# Nanobody variants against an SH3b domain-containing protein

The target was an SH3b domain-containing protein from Pseudomonadota.

Target sequence: MKHGFLRLILACSAASASFAAPALEYKSLADNAILYDAGSTKAQPQFILLKGTPVEVIVTVDKWLKVREQGGGMGWVERGSISDSQQVIVSAATADVRQRAEESAPLVFQGSKGLLLEVLEKPVGAWLKVRHRDGQSGYVSLKSVWGI

Starting nanobody sequence, numbered sequentially along the chain: EVQLVESGGGLVQPGGSLRLSCAASGFTFSSSWMSWVRQAPGKGLEWIGRIDPGGSTGYNPSLKSLVTISRDNSKNTLYLQMNSLRAEDTATYYCARIIDPPSDSEYWGRYKADYWGQGTTVTVSS

A model of the two together, with the target as the first chain:
Amino acid sequence: MKHGFLRLILACSAASASFAAPALEYKSLADNAILYDAGSTKAQPQFILLKGTPVEVIVTVDKWLKVREQGGGMGWVERGSISDSQQVIVSAATADVRQRAEESAPLVFQGSKGLLLEVLEKPVGAWLKVRHRDGQSGYVSLKSVWGI
Amino acid sequence: EVQLVESGGGLVQPGGSLRLSCAASGFTFSSSWMSWVRQAPGKGLEWIGRIDPGGSTGYNPSLKSLVTISRDNSKNTLYLQMNSLRAEDTATYYCARIIDPPSDSEYWGRYKADYWGQGTTVTVSS
């Protein structure tokens, strides 16, 4: 009496590979650069990016980086176009740069959208210490900038 | 059909001056942002500057003393005036149309360019 056709159900342990999303890495341009639609200077140019502009590095292939610019557009830039120094770009209509890392601190200056600011220190809480190209420095809210 | 046609290139001696033109057609030139870009032999493209519809300009700081961008909206023409030319200014010069321009033209870190001209070649040689 009775049979057992045990079909081993293949437990695909698909390890649900919890791919921890790779941490996004921001870099800044060492000089003005062109983003191309492929990793070649013969490819179609897409964006003109200015010196210091922050980009989000998506993929690295040989001498080329696939990057995302502030507006969400993607393109390829040569690796040699990336600087070790870090800058952020004002993404809000106006960014307040203050003497201390708090909303009540006196204003040092205001930056309009698109202004590049040099990063002086790693962020502390919601604040980033920055320097304007004219030499003024202060603290800006992370919500007001893109590129870190 | 969008067209951008550069002209005015040629041979010029060091220290000389040259004005390039970019004739635009197939779009509303007077409401468009425009840019100049160049490519030296064996090198990648280098941004020169841009101009908004009202004539406000922004330049690559390394070239700012050498160039002036202007436009004539009644002629649908973009200009690049170059002065005190040097051998390293030998390049093919392209105009480009900017789309989705930034809200602040002075310190904007990027420009999306969707149409590019064929280029005009400038040779600076004694």
């Amino acid at each position: 009496m009775k049979h057992g056709f045990l079909r081993l159900i293949l437990a695909c342990s698909a390890a649900s590979a919890s791919f921890a999303a790779p941490a996004l890495e921001y870099k800044s341009l060492a000089d003005n650069a062109i983003l191309y639609d492929a990793g070649s200077t013969k490819a179609q140019p897409q964006f003109i990016l200015l010196k210091g502009t922050p980009v989000e590095v998506i993929v690295t292939v040989d001498k080329w980086l696939k990057v995302r610019e502030q507006g969400g557009g993607m393109g390829w830039v040569e690796r040699g176009s990336i600087s070790d120094s870090q800058q952020v770009i004002v993404s809000a209509a106006t960014a307040d740069v203050r003497q201390r890392a708090e909303e009540s601190a006196p204003l040092v200056f205001q930056g309009s959208k698109g202004l590049l600011l040099e990063v002086l220190e790693k962020p502390v809480g919601a604040w980033l210490k920055v320097r304007h190209r004219d030499g003024q420095s202060g603290y800006v809210s992370l919500k007001s900038v893109w590129g870190i | 059909e969008v067209q951008l046609v550069e002209s005015g290139g040629g041979l010029v001696q060091p220290g000389g001056s040259l004005r390039l033109s970019c004739a635009a057609s197939g779009f509303t030139f007077s409401s468009s942002w425009m840019s100049w870009v160049r490519q030296a032999p064996g090198k990648g493209l280098e941004w020169i500057g841009r101009i908004d519809p009202g004539g406000s300009t922004g330049y690559n700081p390394s070239l700012k003393s050498l160039v002036t961008i202007s436009r004539d909206n009644s002629k649908n023409t973009l200009y690049l005036q170059m002065n005190s030319l040097r051998a390293e200014d030998t390049a093919t010069y392209y105009c480009a149309r900017i789309i989705d321009p930034p809200s602040d033209s002075e310190y904007w870190g990027r420009y999306k360019a969707d149409y590019w001209g064929q280029g005009t070649t400038v040779t600076v040689s004694s």

All structures and binding outcomes were predictions drawn from modeled interfaces, not measurements.

## S103W

The CDR3 mutation S103W increased predicted affinity over the starting design. Neither serine nor tryptophan kept a stable contact with the target, so the contacts did not explain the gain. The mutation was carried forward.

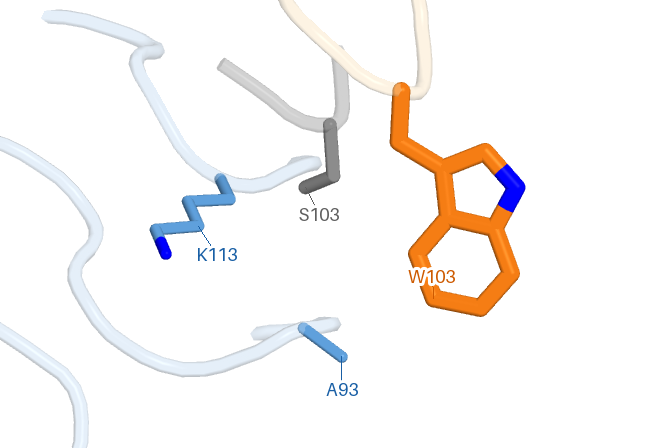
S103W near target Ala93 and Lys113, with the old side chain in gray, the new one in orange and target residues in blue. Here and below, any dashes link polar atoms that lie close in one sampled model; some don't hold up in repeat predictions, and the text doesn't count them.

## A113I

Adding A113I in CDR3 increased predicted affinity. In the S103W background, Ala113 only grazed target Gln46. Ile113 made a main-chain hydrogen bond with Gln46, as alanine had in the starting design, and rested its side chain against target Ile48. The larger aliphatic group probably buried more of this hydrophobic strand residue, outweighing a lost contact between binder Tyr107 and target Leu116. S103W/A113I became the best design so far.

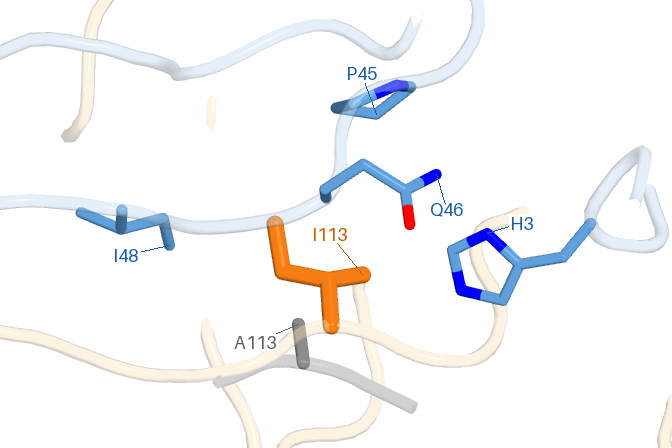
A113I with target His3, Pro45, Gln46 and Ile48.

## G109I

Predicted affinity was essentially unchanged by G109I in CDR3. The backbone of Gly109 had hydrogen-bonded to target Leu50 and Thr53. Isoleucine kept the Leu50 bond and lost the other, while its side chain lay against target Leu50, Thr53, Ile89 and Leu116. The added hydrophobic burial may have been offset by the lost bond. The mutation was set aside.

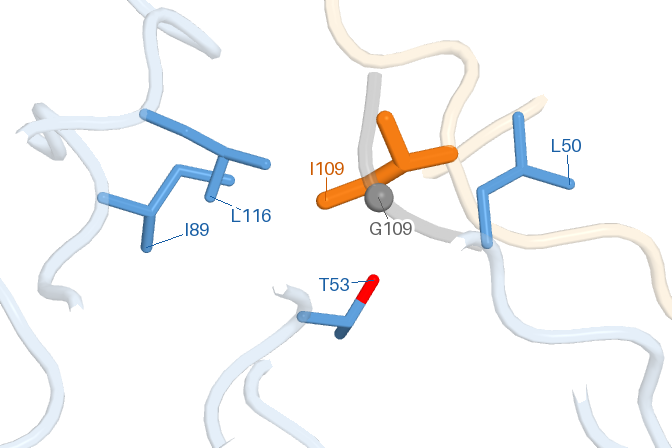
G109I with target Leu50, Thr53, Ile89 and Leu116.

## D114R

D114R, a charge reversal in CDR3, decreased predicted affinity. Asp114 had no persistent partner on the target, whereas arginine reached target Phe47. However, the nanobody shifted, and its framework residue Leu45 lost contact with target Tyr36. The new contact apparently did not repay the disturbance elsewhere, and aspartate was retained.

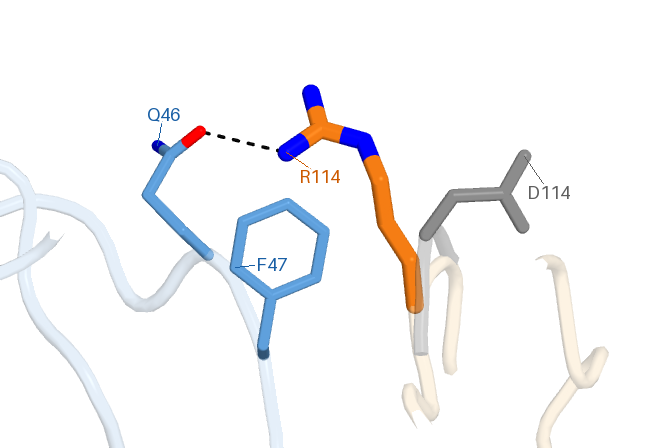
D114R with target Gln46 and Phe47, the old binder superimposed on the new pose.

## S35L

With S35L in CDR1, predicted affinity decreased sharply. Ser35 had been in marginal contact with target Ile48, and the leucine variant could not be placed reliably on the target. Leucine may have been too bulky for a position that usually lies close beneath CDR3, although no dependable structure supported that inference. Serine stayed.

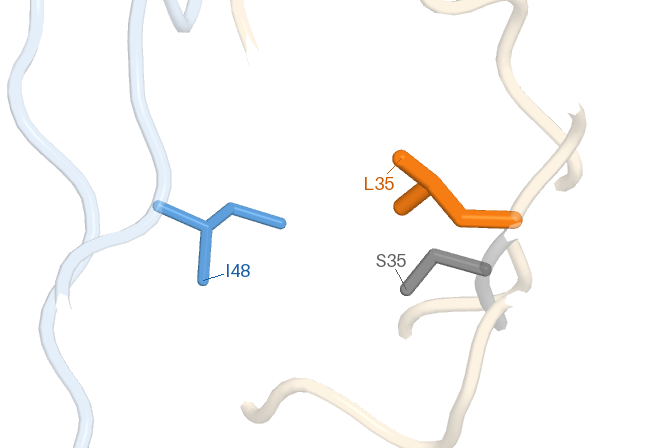
S35L beside target Ile48.

## K112V/I113S

The CDR3 pair K112V/I113S caused a large decrease in predicted affinity. Lys112 had lain against target Phe47, while Ile113 had bonded to the backbone of target Gln46 and covered Ile48. The variant yielded no trustworthy binding geometry and was dropped. Shortening both side chains plausibly stripped nonpolar contact from this target strand, but their effects could not be separated.

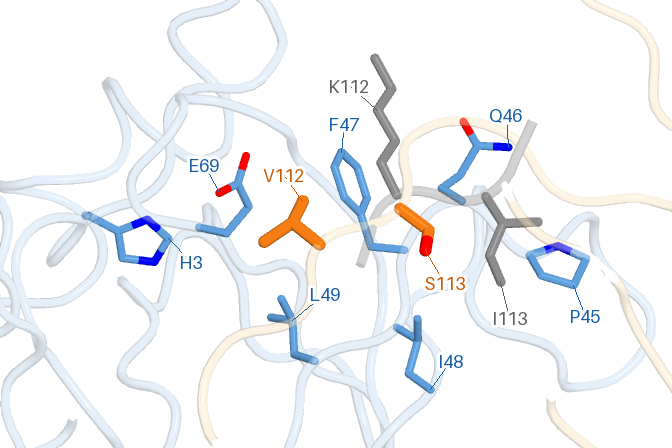
K112V/I113S with target His3, Pro45, Gln46, Phe47, Ile48, Leu49 and Glu69.

## K112N

K112N alone greatly decreased predicted affinity. It replaced the lysine that leaned on target Phe47, and the resulting complex was too uncertain to interpret. Lysine offers an aromatic ring both a long methylene chain and a positive charge, so the short, neutral asparagine was probably a poorer partner. Lys112 was kept.

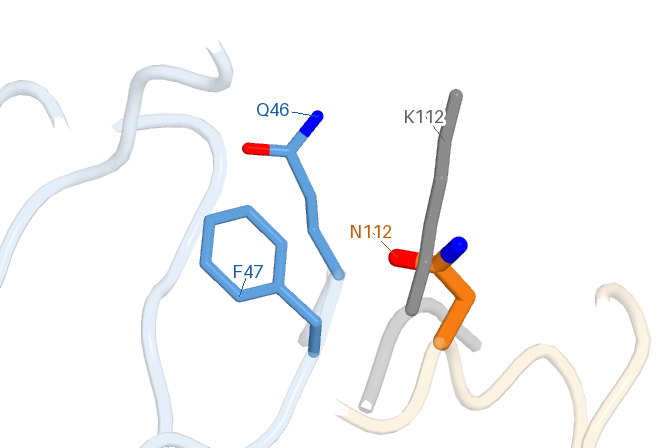
K112N beside target Gln46 and Phe47.

## Y111V

Predicted affinity decreased steeply with Y111V in CDR3. Tyr111 had paired its backbone with that of target Ile48 and laid its side chain across Ile48 and Leu50. No reliable placement emerged for the valine variant, which was discarded. A short side chain branched at the β-carbon was presumably unable to cover the same hydrophobic surface.

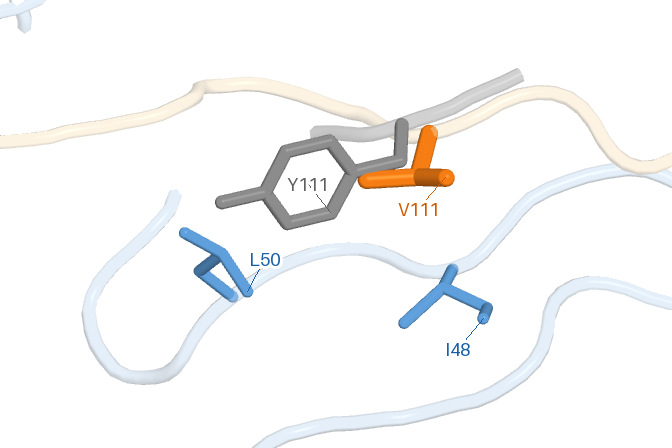
Y111V with target Ile48 and Leu50.

## G109L/Y111I

Combining G109L and Y111I strongly decreased predicted affinity. Gly109 and Tyr111 had formed main-chain hydrogen bonds with target Leu50 and Ile48, respectively, but the new model was too doubtful to show whether these survived. Because position 109 had already tolerated isoleucine, loss of the tyrosine was the likelier cause, though this variant did not isolate it. Neither mutation was kept.

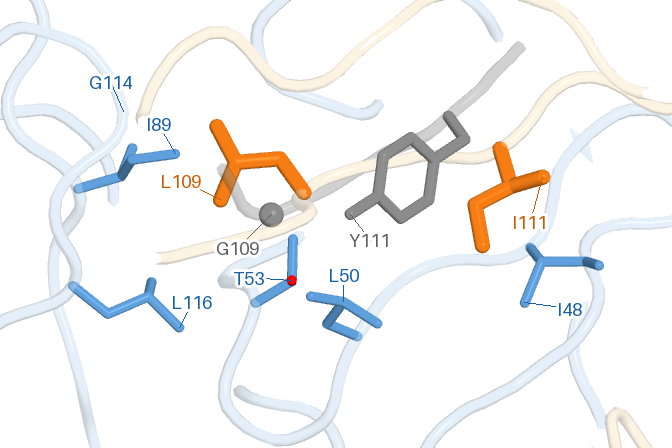
G109L/Y111I with target Ile48, Leu50, Thr53, Ile89, Gly114 and Leu116.

## G109A/Y111S

G109A/Y111S, which put small residues at the same positions, decreased predicted affinity. Both main-chain bonds to target Leu50 and Ile48 persisted, but the tyrosine's side-chain contacts and the bond from position 109 to target Thr53 disappeared. Elsewhere, binder Asn60 gained a hydrogen bond to target Asn32, and binder Ile113 reached target Pro45. The variant was rejected, and its result suggested that backbone pairing needed support from side-chain packing.

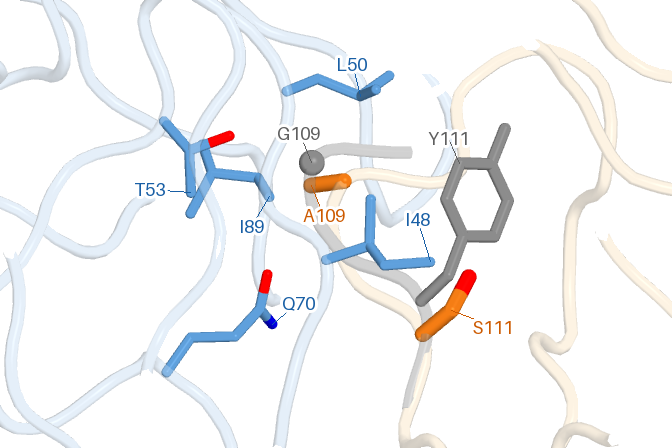
G109A/Y111S with target Ile48, Leu50, Thr53, Gln70 and Ile89.

## Y111V/Y115R

A large decrease in predicted affinity followed Y111V/Y115R in CDR3. Unlike Tyr111, Tyr115 had made no lasting target contact, and the double variant had no dependable bound arrangement. Y111V alone had behaved similarly, so little could be learned about Arg115 except that it did not compensate. Both tyrosines remained.

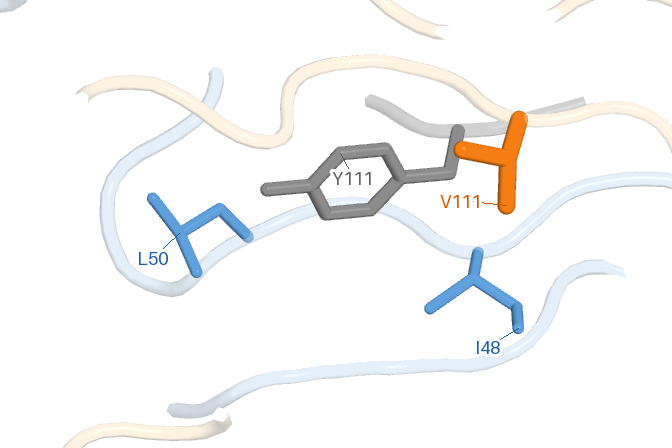
The Y111V mutation of this pair, with target Ile48 and Leu50.

## Y111I

On its own, Y111I markedly decreased predicted affinity. Isoleucine preserved the main-chain bond to target Ile48 but lost the tyrosine's packing against Ile48 and Leu50. Binder Leu45 also parted from target Tyr36, and binder Ile113 lost its backbone bond to target Gln46, although binder Trp103 gained contact with target Gln70. Hydrophobicity alone thus seemed insufficient at position 111, where side-chain shape may also have supported neighboring contacts. The mutation was not adopted.

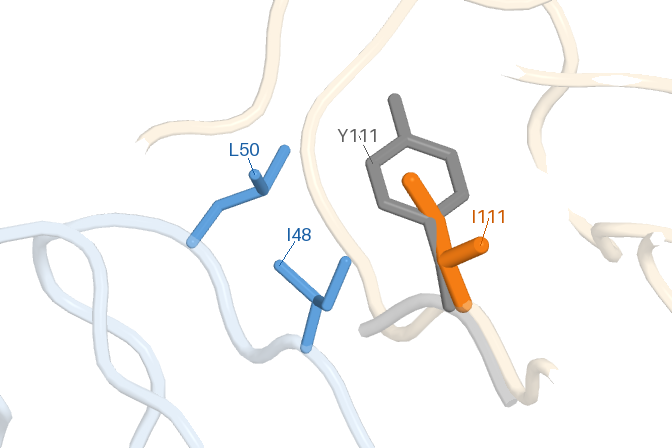
Y111I with target Ile48 and Leu50.

## K112F/Y115D

Predicted affinity decreased greatly for K112F/Y115D. Of the original residues, only Lys112 had steadily engaged the target, at Phe47. Phenylalanine could in principle stack with that ring, but no credible complex was obtained. Either the loss of lysine or the new negative charge at position 115 could have been responsible, and neither mutation was carried forward.

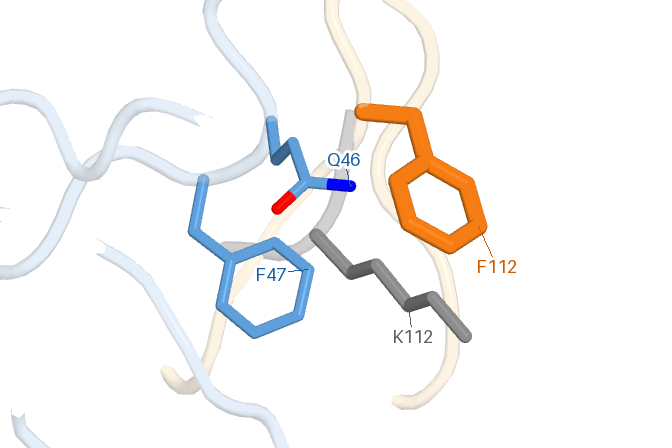
The K112F mutation with target Gln46 and Phe47.

## Y107N/Y111L

The CDR3 variant Y107N/Y111L showed decreased predicted affinity. Tyr107 had contacted target Leu115. Asparagine kept that contact, added one with Gly114, and hydrogen-bonded to target Ser112 and the Leu115 backbone. Leu111 retained the backbone bond and packing with target Ile48 but no longer reached Leu50.

The new polar bonds may not have repaid the loss of two aromatic rings. At position 111, variants with leucine or serine suffered less than those with valine or isoleucine, hinting that β-branching fitted poorly, although accompanying mutations clouded the comparison. S103W/A113I remained the best design so far.

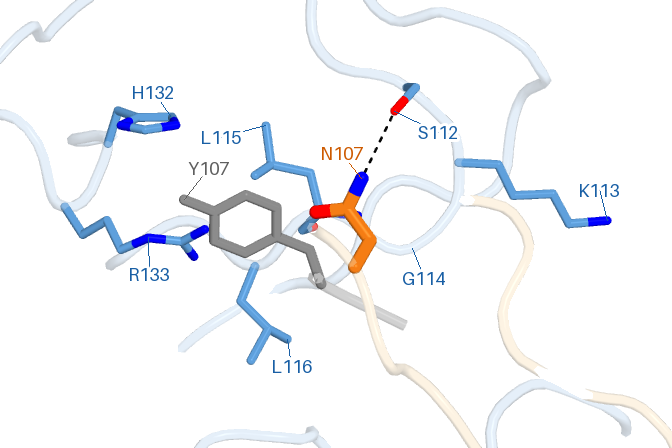
The Y107N mutation with target Ser112, Lys113, Gly114, Leu115, Leu116, His132 and Arg133.

## P101L/P102N

Replacing two CDR3 prolines through P101L/P102N greatly increased predicted affinity. Neither proline had consistently touched the target. Leu101 now settled against target Phe47, while Asn102 remained without a steady partner. Binder Arg110 exchanged its contact with target Phe47 for one with Thr53, binder Ile113 reached target Pro45, and binder Gln39 hydrogen-bonded to the backbone of target Thr41.

Leucine is a suitable nonpolar partner for an aromatic ring, and removing consecutive prolines may have freed the loop to fit more closely. Neither mutation was tested alone, and both entered the best design so far.

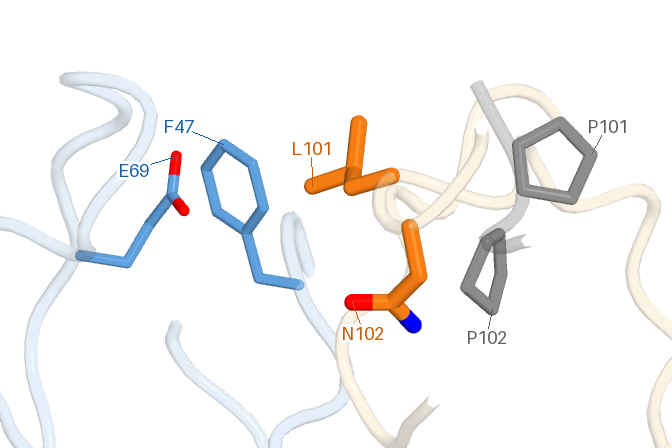
P101L/P102N with target Phe47 and Glu69, the old binder superimposed on the new pose.

## W108N

Predicted affinity increased with W108N in CDR3. Trp108 had only brushed target Leu116, and asparagine made no stable contact, so no new interaction accounted for the gain. A small polar residue may simply have been easier to accommodate than a bulky, poorly engaged ring. The mutation was carried forward.

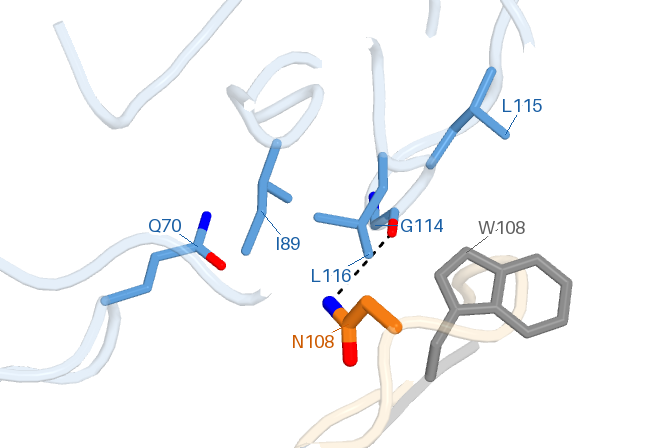
W108N with target Gln70, Ile89, Gly114, Leu115 and Leu116.

## N108V

N108V left predicted affinity about the same. Where asparagine had lacked a regular partner, valine nestled against target Thr53, Ile89 and Leu116. As with G109I, additional contact with this largely hydrophobic patch brought no clear benefit, for reasons the contacts did not reveal. Asn108 was retained.

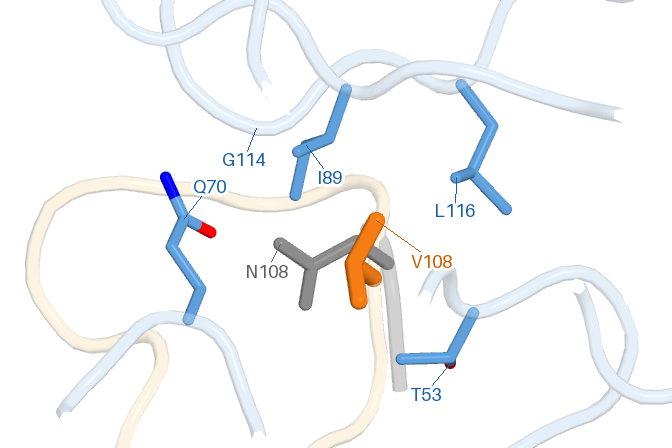
N108V with target Thr53, Gln70, Ile89, Gly114 and Leu116.

## W103S/G109I

W103S/G109I, which restored the starting serine at position 103, increased predicted affinity. Trp103 had lacked a steady contact, and serine only skimmed target Lys113. Ile109 kept glycine's main-chain bond to target Leu50 and added hydrophobic contacts with Leu50, Ile89 and Leu116. Nearby, binder Ser105 gained a hydrogen bond to the backbone of target Lys113, and binder Glu106 gained one to target Ser112.

In this background Gly109 already lacked its bond to target Thr53, so isoleucine may have cost less than before. Serine may also have helped the altered loop settle. The gain could not be assigned to either mutation, and both were kept.

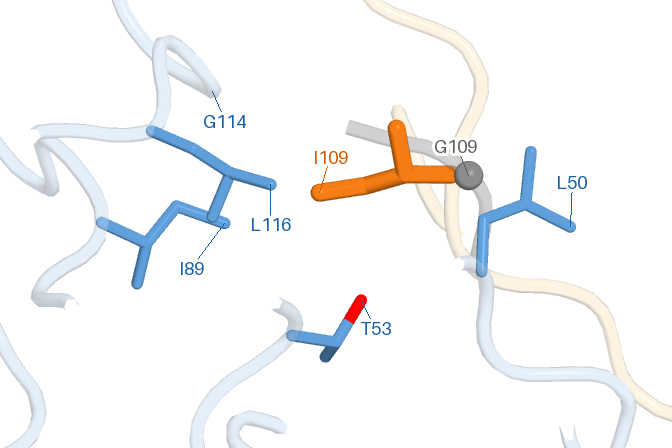
The G109I mutation with target Leu50, Thr53, Ile89, Gly114 and Leu116.

## P101L/P102N/W108N/G109I/A113I

The best design overall carried P101L/P102N/W108N/G109I/A113I. Its predicted affinity was greatly increased over the start, and its interface was modeled with confidence.

Final sequence: EVQLVESGGGLVQPGGSLRLSCAASGFTFSSSWMSWVRQAPGKGLEWIGRIDPGGSTGYNPSLKSLVTISRDNSKNTLYLQMNSLRAEDTATYYCARIIDLNSDSEYNIRYKIDYWGQGTTVTVSS

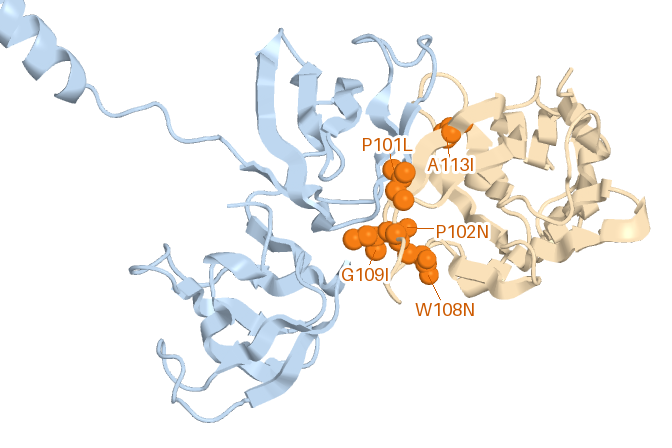
The whole final complex, with the target in pale blue, the binder in pale orange and side chains that differ from the start as orange spheres.

The predictions favored a CDR3 running along the target strand, with binder positions 109, 111 and 113 forming main-chain hydrogen bonds to target Leu50, Ile48 and Gln46, respectively. Along this segment, tyrosine was preferred at 111 to cover target Ile48, lysine at 112 to lie against Phe47, and isoleucine at 113 to meet Pro45 and Ile48. Binder Arg110, which was never varied, supplied a salt bridge to target Glu69. The nanobody framework, also unchanged, extended the nonpolar interface: Leu45 met target Ile34, Tyr36 and Pro45, Trp47 met Ile48 and Leu50, and Trp116 met Pro45.

Around this core, the models favored leucine at binder position 101 against target Phe47, together with asparagine at 102, and a residue smaller than tryptophan at 108. Isoleucine at 109, facing target Leu50, Ile89 and Leu116, was favored only in the altered loop alongside Ser103, where polar binder residues Ser105 and Glu106 bonded to target Lys113 and Ser112.

The predictions disfavored every variant that replaced binder Lys112 or Tyr111, with β-branched residues faring particularly badly at 111, as well as leucine at 35 and arginine at 114. Added contacts alone were a poor guide, and predicted affinity increased only in variants that kept this tyrosine and lysine at the center of the interface.